# Mutations in a nanobody against general odorant-binding protein 68-like

Target, general odorant-binding protein 68-like from *Uranotaenia lowii*: MLTNVVLSLLPLVVLANEKECINLRDYVNEDEKCCSMPLGLPEESFGACVKSAEQQVPDKNMDSLLDCAYECYFKGLGIVTGTTVQMDKIKKYMEKLEGNARILNILAWEACDQSKSTLLKAVKWQTHKCNTFPRKMQDCVELVIDRNCPPNHFDDKREICRKLRSGLPPCYATDQNRS

Starting nanobody, numbered sequentially along the chain: QVQLVESGGALVQPGGSLRLSCAASGFTFSIIAMRWYRQAPGKEREWVAAIDIWRGTTTYEDSVKGRFTISRDDARNTVYLQMNSLKPEDTAVYYCAAVRLSFGRRTFGYGQRIHWGQGTQVTVSS

Here is the predicted structure of the unmutated complex.
Amino acid sequence: MLTNVVLSLLPLVVLANEKECINLRDYVNEDEKCCSMPLGLPEESFGACVKSAEQQVPDKNMDSLLDCAYECYFKGLGIVTGTTVQMDKIKKYMEKLEGNARILNILAWEACDQSKSTLLKAVKWQTHKCNTFPRKMQDCVELVIDRNCPPNHFDDKREICRKLRSGLPPCYATDQNRS
Amino acid sequence: QVQLVESGGALVQPGGSLRLSCAASGFTFSIIAMRWYRQAPGKEREWVAAIDIWRGTTTYEDSVKGRFTISRDDARNTVYLQMNSLKPEDTAVYYCAAVRLSFGRRTFGYGQRIHWGQGTQVTVSS
């Protein structure tokens, strides 16, 4: 029982070397998270950052848009600037959460922050207009949350969610995002 | 507050035409796609058509290709569904949906959130 939790909290560094991956293009029209647990950060300010990012990304590249939006969003919250993670401020946001949601969010951020040197090596830095680290940090946090999501908060009715829970990583083929 | 208001649903005879409208207001964020869905009595809601706002690309469910056309009026923040050659199996409540990027939905796509309208009834009956 404890071994499953420990294995699910392990860094994502090994995912790239495992079996097949989930082709996100097959699921582009799905909108729901697999884990219903809240993320603890204010969602409404993200939209303003998406709008601002559109002005910086005229070529309609989704990866560049997300890089710019997450950089804007995390900088505005004061939780990530460049590659610096402010865990004390993140924990303050998590005070709004209760029970397992608070615990899991804090553990996910701590695990991803402690693994950031590995995360930076695994991410090919691009000459995008914005820093990619904020978005990659968020990707790490969400994967840790999804893999450790309590069964009563996990949507096992959808195929993509069952694949994620089985240990299949999303494909990080950036050519999918360039189309 | 974000609002999507559908209009144009009606009773029509087979072979007839309708144009549905979906007016969007109250958006403080960018919409990346607009979609039409429909739900027939006793069935699950199904996707019908979509328009990618950034690229202008349109896509359609197979049973409506060639009969339905999705289009957008950027100046009025309105999306249309032109429905031609209507059949009794097209009878449903039609829902407009707006898709935006949202924080915390990155796991299985582009971190999307869907905002729904309340629907408009289309009935195709002789």

All structures and binding outcomes here are computed, and none has been measured.

## F to D at position 29 and S to Y at position 30

Compared with the starting design, this variant is predicted to bind tighter, and it becomes the running best. In CDR1, Y30 keeps the serine's hydrogen bond to target E54 and adds packing against target V50, K51 and E54. Binder D29 makes no lasting contact. The added packing plausibly helps, although the two mutations are not tested separately.

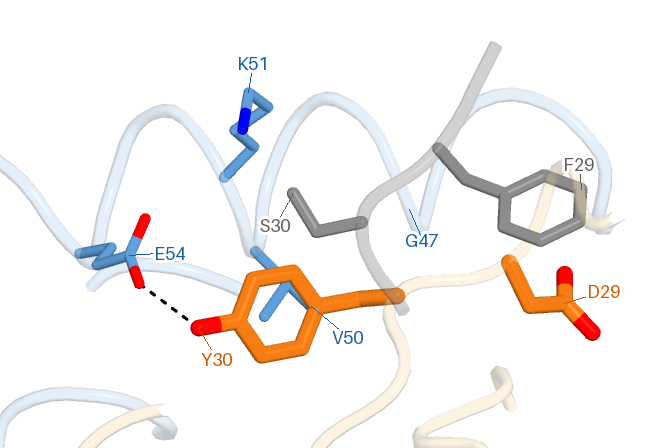
F to D at position 29 and S to Y at position 30, with old side chains gray, new ones orange, and target G47, V50, K51 and E54 blue. Only one of the repeated predictions is pictured each time, with dashes for its possible hydrogen bonds; the discussion ignores those that don't recur across predictions.

## S to R at position 102

This variant is probably a worse binder, by prediction, and is set aside. Binder S102 only grazes target F46, whereas R102 forms a salt bridge with target E43. However, the nanobody shifts and loses packing against target R25 and V28, which may outweigh the new charge pair.

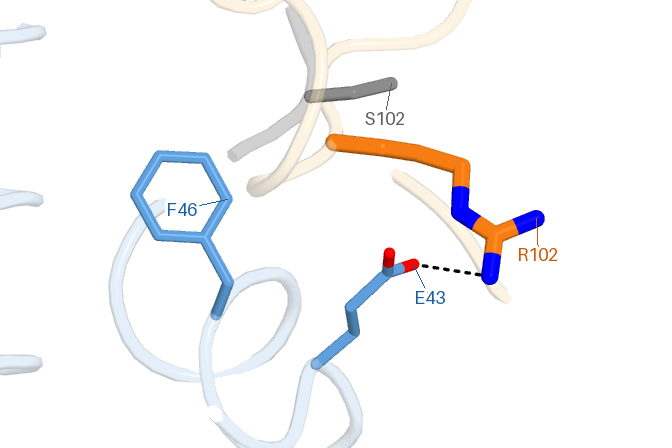
S to R at position 102, with target E43 and F46.

## W to K at position 54

On this prediction, the mutation would make binding much weaker, so it is dropped. In CDR2, W54 lies against target E54, V57, K60, N61, M62 and L65. With lysine, the nanobody cannot be placed reliably. A flexible, charged chain probably substitutes poorly for a broad ring on this partly nonpolar patch.

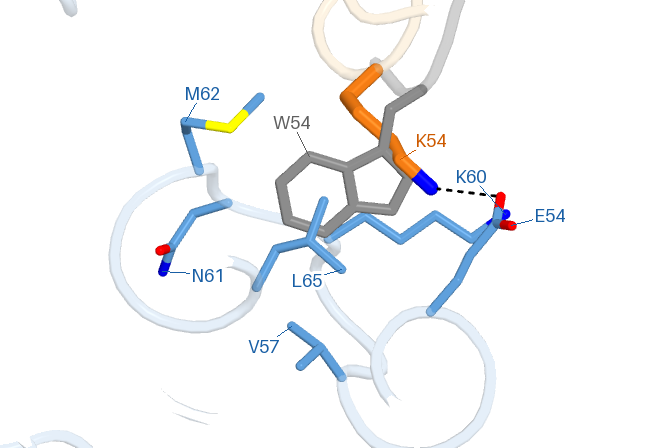
W to K at position 54, with target E54, V57, K60, N61, M62 and L65.

## Y to N at position 30, D to N at position 52 and L to V at position 101

When these mutations enter the running best, predicted binding is weakened, and none is kept. Binder N30 loses the tyrosine's contacts, while N52 trades packing on target T174 for a hydrogen bond to target E54. Binder V101 retains target V50 but touches F46 instead of L66. Losing the tyrosine ring is one plausible cause.

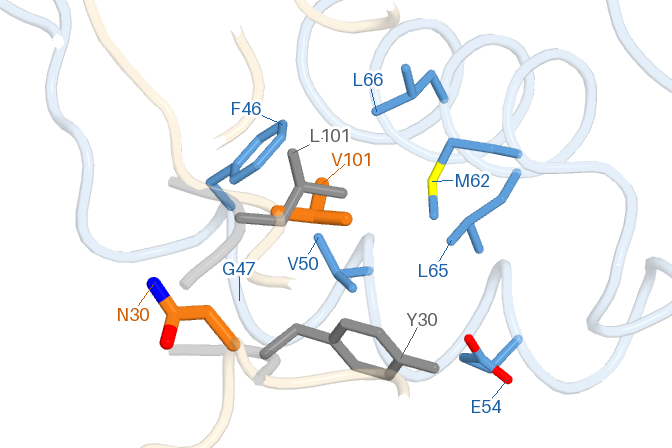
Y to N at position 30 and L to V at position 101, with target residues including F46, V50, E54 and L66.

## W to Q at position 54 and I to A at position 114

Against the running best, this variant is predicted to bind far more weakly and is discarded. No dependable binding arrangement emerges. Binder I114 only brushes target D31 beforehand, so removing the extensively packed W54 is the likelier cause, consistent with the lysine result.

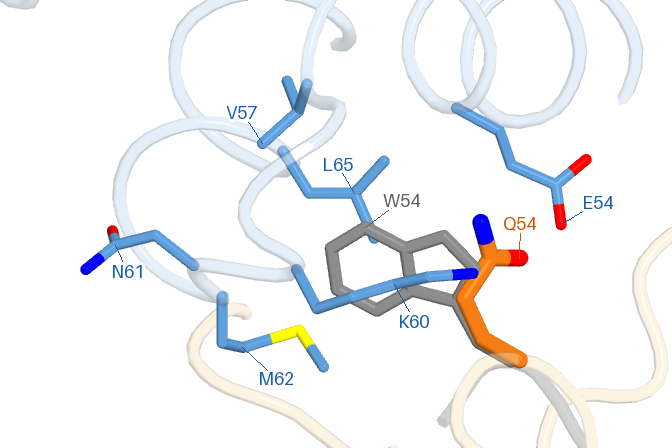
W to Q at position 54, overlaid on the earlier pose, with target E54, V57, K60, N61, M62 and L65.

## V to W at position 99

The prediction marks this as probably a worse binder, so V99 stays. The valine rests against target A173, whereas tryptophan only skims target V28 and D31. Its bulk may force the accompanying shift, which costs binder R35, Y37 and R45 their packing on target R25 and V28.

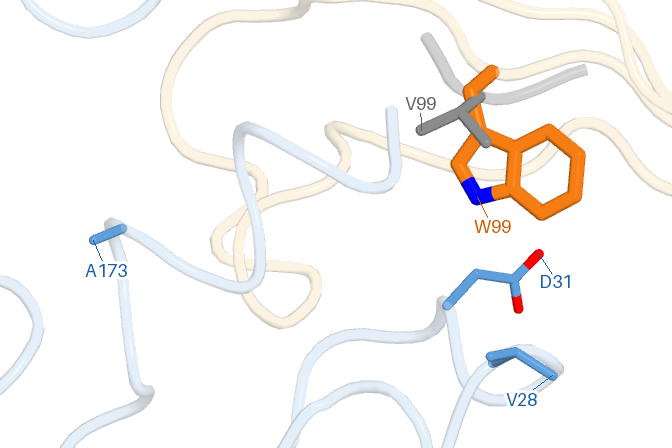
V to W at position 99, with target V28, D31 and A173.

## Y to W at position 30 and R to S at position 35

On this prediction, the pair would make binding much weaker, and neither is retained. The variant has no trustworthy pose. Tryptophan lacks the tyrosine hydroxyl that can bond to target E54, and serine is probably too short to reach target R25 as arginine does. Either loss could matter.

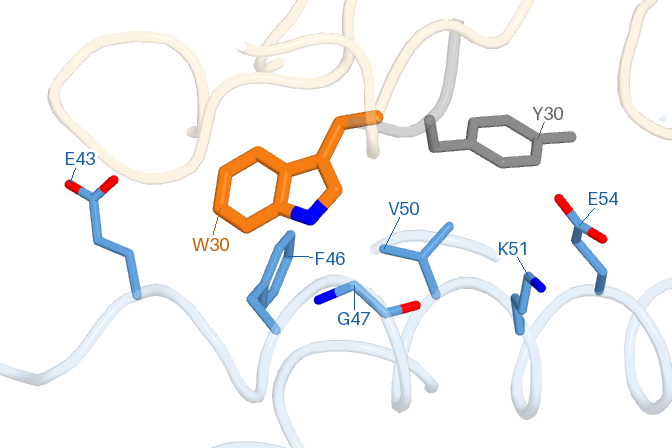
Y to W at position 30, with target residues including V50, K51 and E54.

## Y to R at position 110

With this mutation, predicted binding is improved, giving a new running best. Binder Y110 packs against target L66, while R110 meets target M62 and makes a backbone hydrogen bond to target E32. The nanobody also shifts, letting its R35 and Y37 hydrogen-bond to target V28 and N29, respectively. The benefit may owe more to this repositioning than to charge.

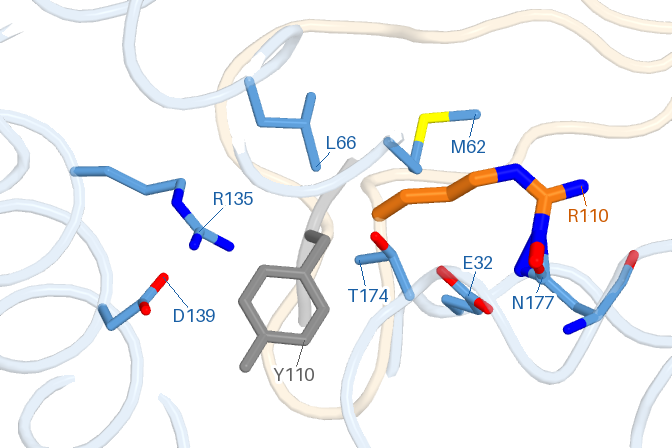
Y to R at position 110, with target residues including E32, M62 and L66.

## T to Q at position 28, R to A at position 106 and R to Y at position 113

This variant is predicted to bind more weakly than the running best, which stands. Binder R106 loses its salt bridge to target D139, and binder R113 loses one to target D31. Position 28 has little contact either way, so the lost charge pairs are the likelier explanation.

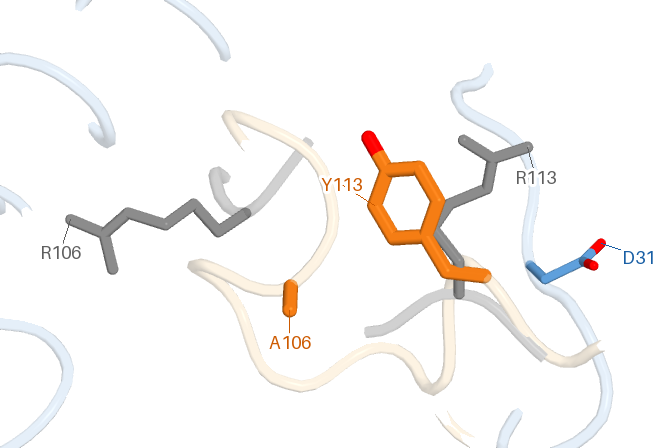
R to A at position 106 and R to Y at position 113, with target D31 and the old binder overlaid on the new pose.

## Y to A at position 30, L to K at position 101 and I to F at position 114

The computed result is probably a much worse binder, with no reliable placement, and it is dropped. Alanine removes the ring beside target V50, lysine brings charge toward nonpolar target F46 and L66, and phenylalanine replaces an isoleucine fitted against target N29 and E30. Their effects cannot be separated.

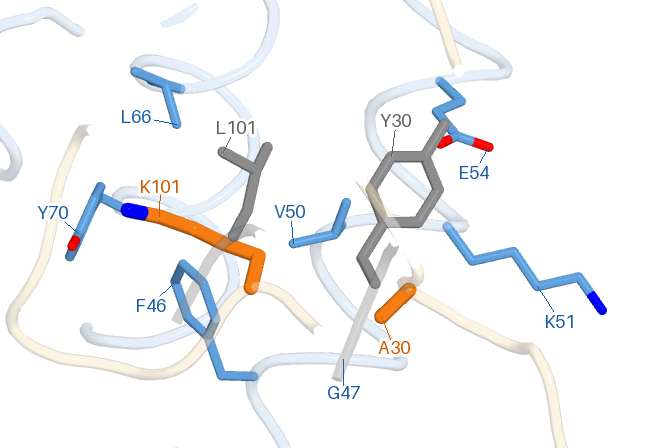
Y to A at position 30 and L to K at position 101, with target residues including F46, V50, E54 and L66.

## I to V at position 32, T to R at position 59 and F to Y at position 103

On this prediction, these mutations would make binding much weaker, so none carries forward. Binder V32 still touches target M62, and R59 hardly reaches the target. Binder F103 occupies a largely hydrophobic pocket including target L39, L41, F46, Y70, Y73 and F74. Tyrosine gains a hydrogen bond to target Q138 but loses F74. Burying its hydroxyl may be costly, though this mutation is not isolated.

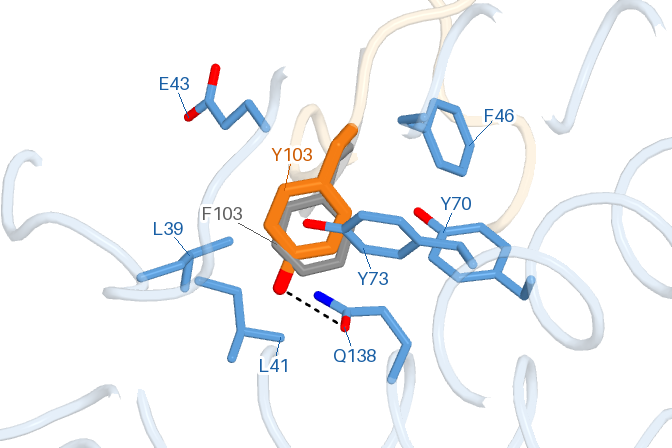
F to Y at position 103, with target L39, L41, E43, F46, Y70, Y73 and Q138.

## F to D at position 108

When this mutation is introduced, predicted binding is left essentially unchanged, and the running best keeps F108. Both side chains touch target P170 despite their different chemistry, suggesting a tolerant position.

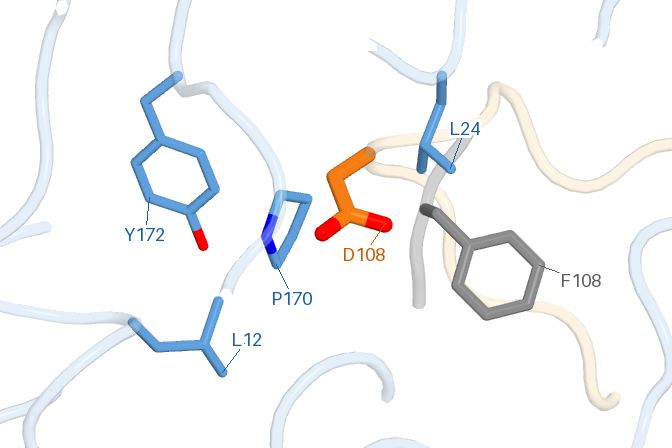
F to D at position 108, with target L12, L24, P170 and Y172 and the old binder overlaid on the new pose.

## W to F at position 54, F to I at position 108 and R to Y at position 110

This variant is predicted to bind tighter than the running best and replaces it. Binder F54 preserves most of tryptophan's packing, and I108 still meets target P170. The restored Y110 keeps arginine's contacts with target E32 and M62 and adds L66. Since arginine is favored earlier, the preference at position 110 may depend on context, or the other mutations may supply the gain.

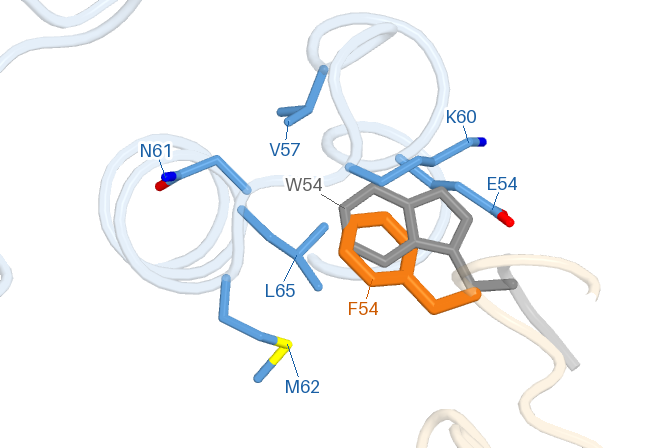
W to F at position 54, with target E54, V57, K60, N61, M62 and L65.

## T to M at position 107, I to M at position 108 and G to L at position 109

By prediction, this is probably a worse binder, and it is not kept. Binder position 107 moves from target L143 to I160, L164 and P170, position 108 moves to target E30 through E32, and L109 meets target L24. Hydrogen bonds to target V28, E32 and E142 are lost, suggesting that the bulkier loop gains packing at their expense.

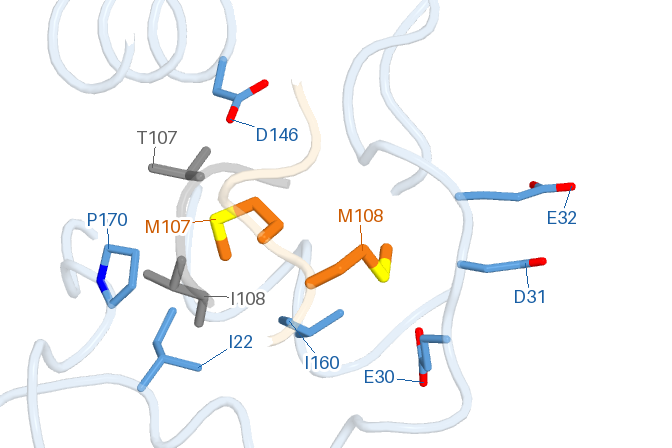
T to M at position 107 and I to M at position 108, with target residues including E30, D31, E32, I160 and P170 and the old binder overlaid on the new pose.

## I to N at position 114

On this prediction, the mutation would make binding weaker, so I114 stays. Isoleucine packs against target N29 and E30, and its backbone hydrogen-bonds to target D31. Asparagine holds none of these contacts. The nonpolar side chain probably helps seat the backbone against this target loop.

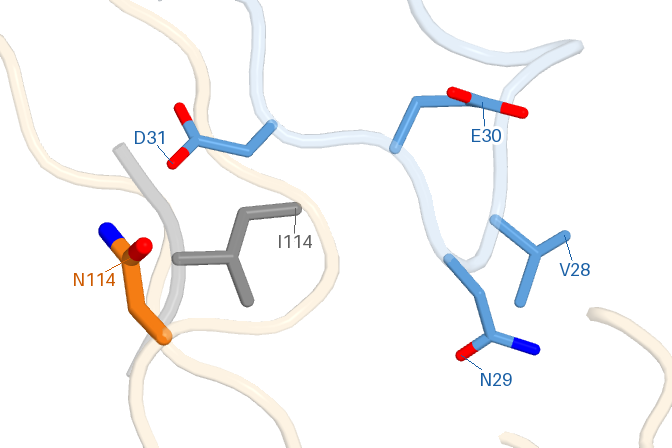
I to N at position 114, with target V28, N29, E30 and D31.

## What this target wants from a binder

The overall best design: QVQLVESGGALVQPGGSLRLSCAASGFTDYIIAMRWYRQAPGKEREWVAAIDIFRGTTTYEDSVKGRFTISRDDARNTVYLQMNSLKPEDTAVYYCAAVRLSFGRRTIGYGQRIHWGQGTQVTVSS

It differs from the start at D29, Y30, F54 and I108, and is predicted to bind far better, with a confidently modelled interface.

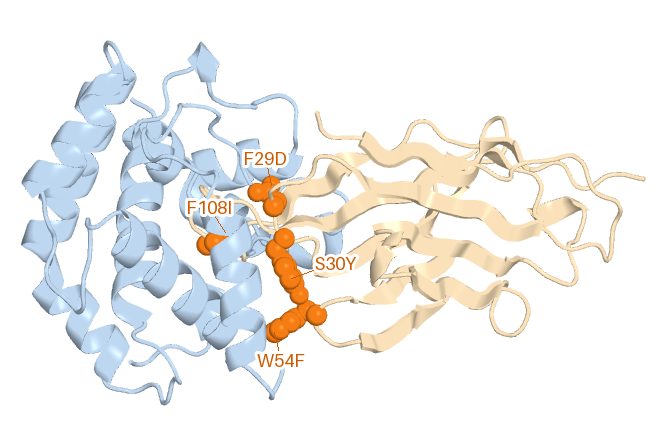
The final complex, with the target pale blue, the binder pale orange and side chains that differ from the start as orange spheres.

The predictions favor three aromatic anchors on the binder: Y30 against target V50, K51 and E54, phenylalanine or tryptophan at position 54 beside target M62 and L65, and F103 in the hydrophobic pocket.

Along the target loop from V28 to E32, they favor hydrogen bonds from binder R35, Y37 and Q112, with packing from I114. Binder R113 and R105 supply positive partners for target D31 and D139, respectively. Binder position 108 appears permissive, and position 110 accommodates tyrosine or arginine.

The predictions disfavor lysine at binder position 54, tryptophan at 99, arginine at 102 and asparagine at 114. Less certainly, because the evidence comes from combined mutations, they disfavor replacing Y30 or F103, removing salt-bridging arginines, or enlarging positions 107 to 109 together.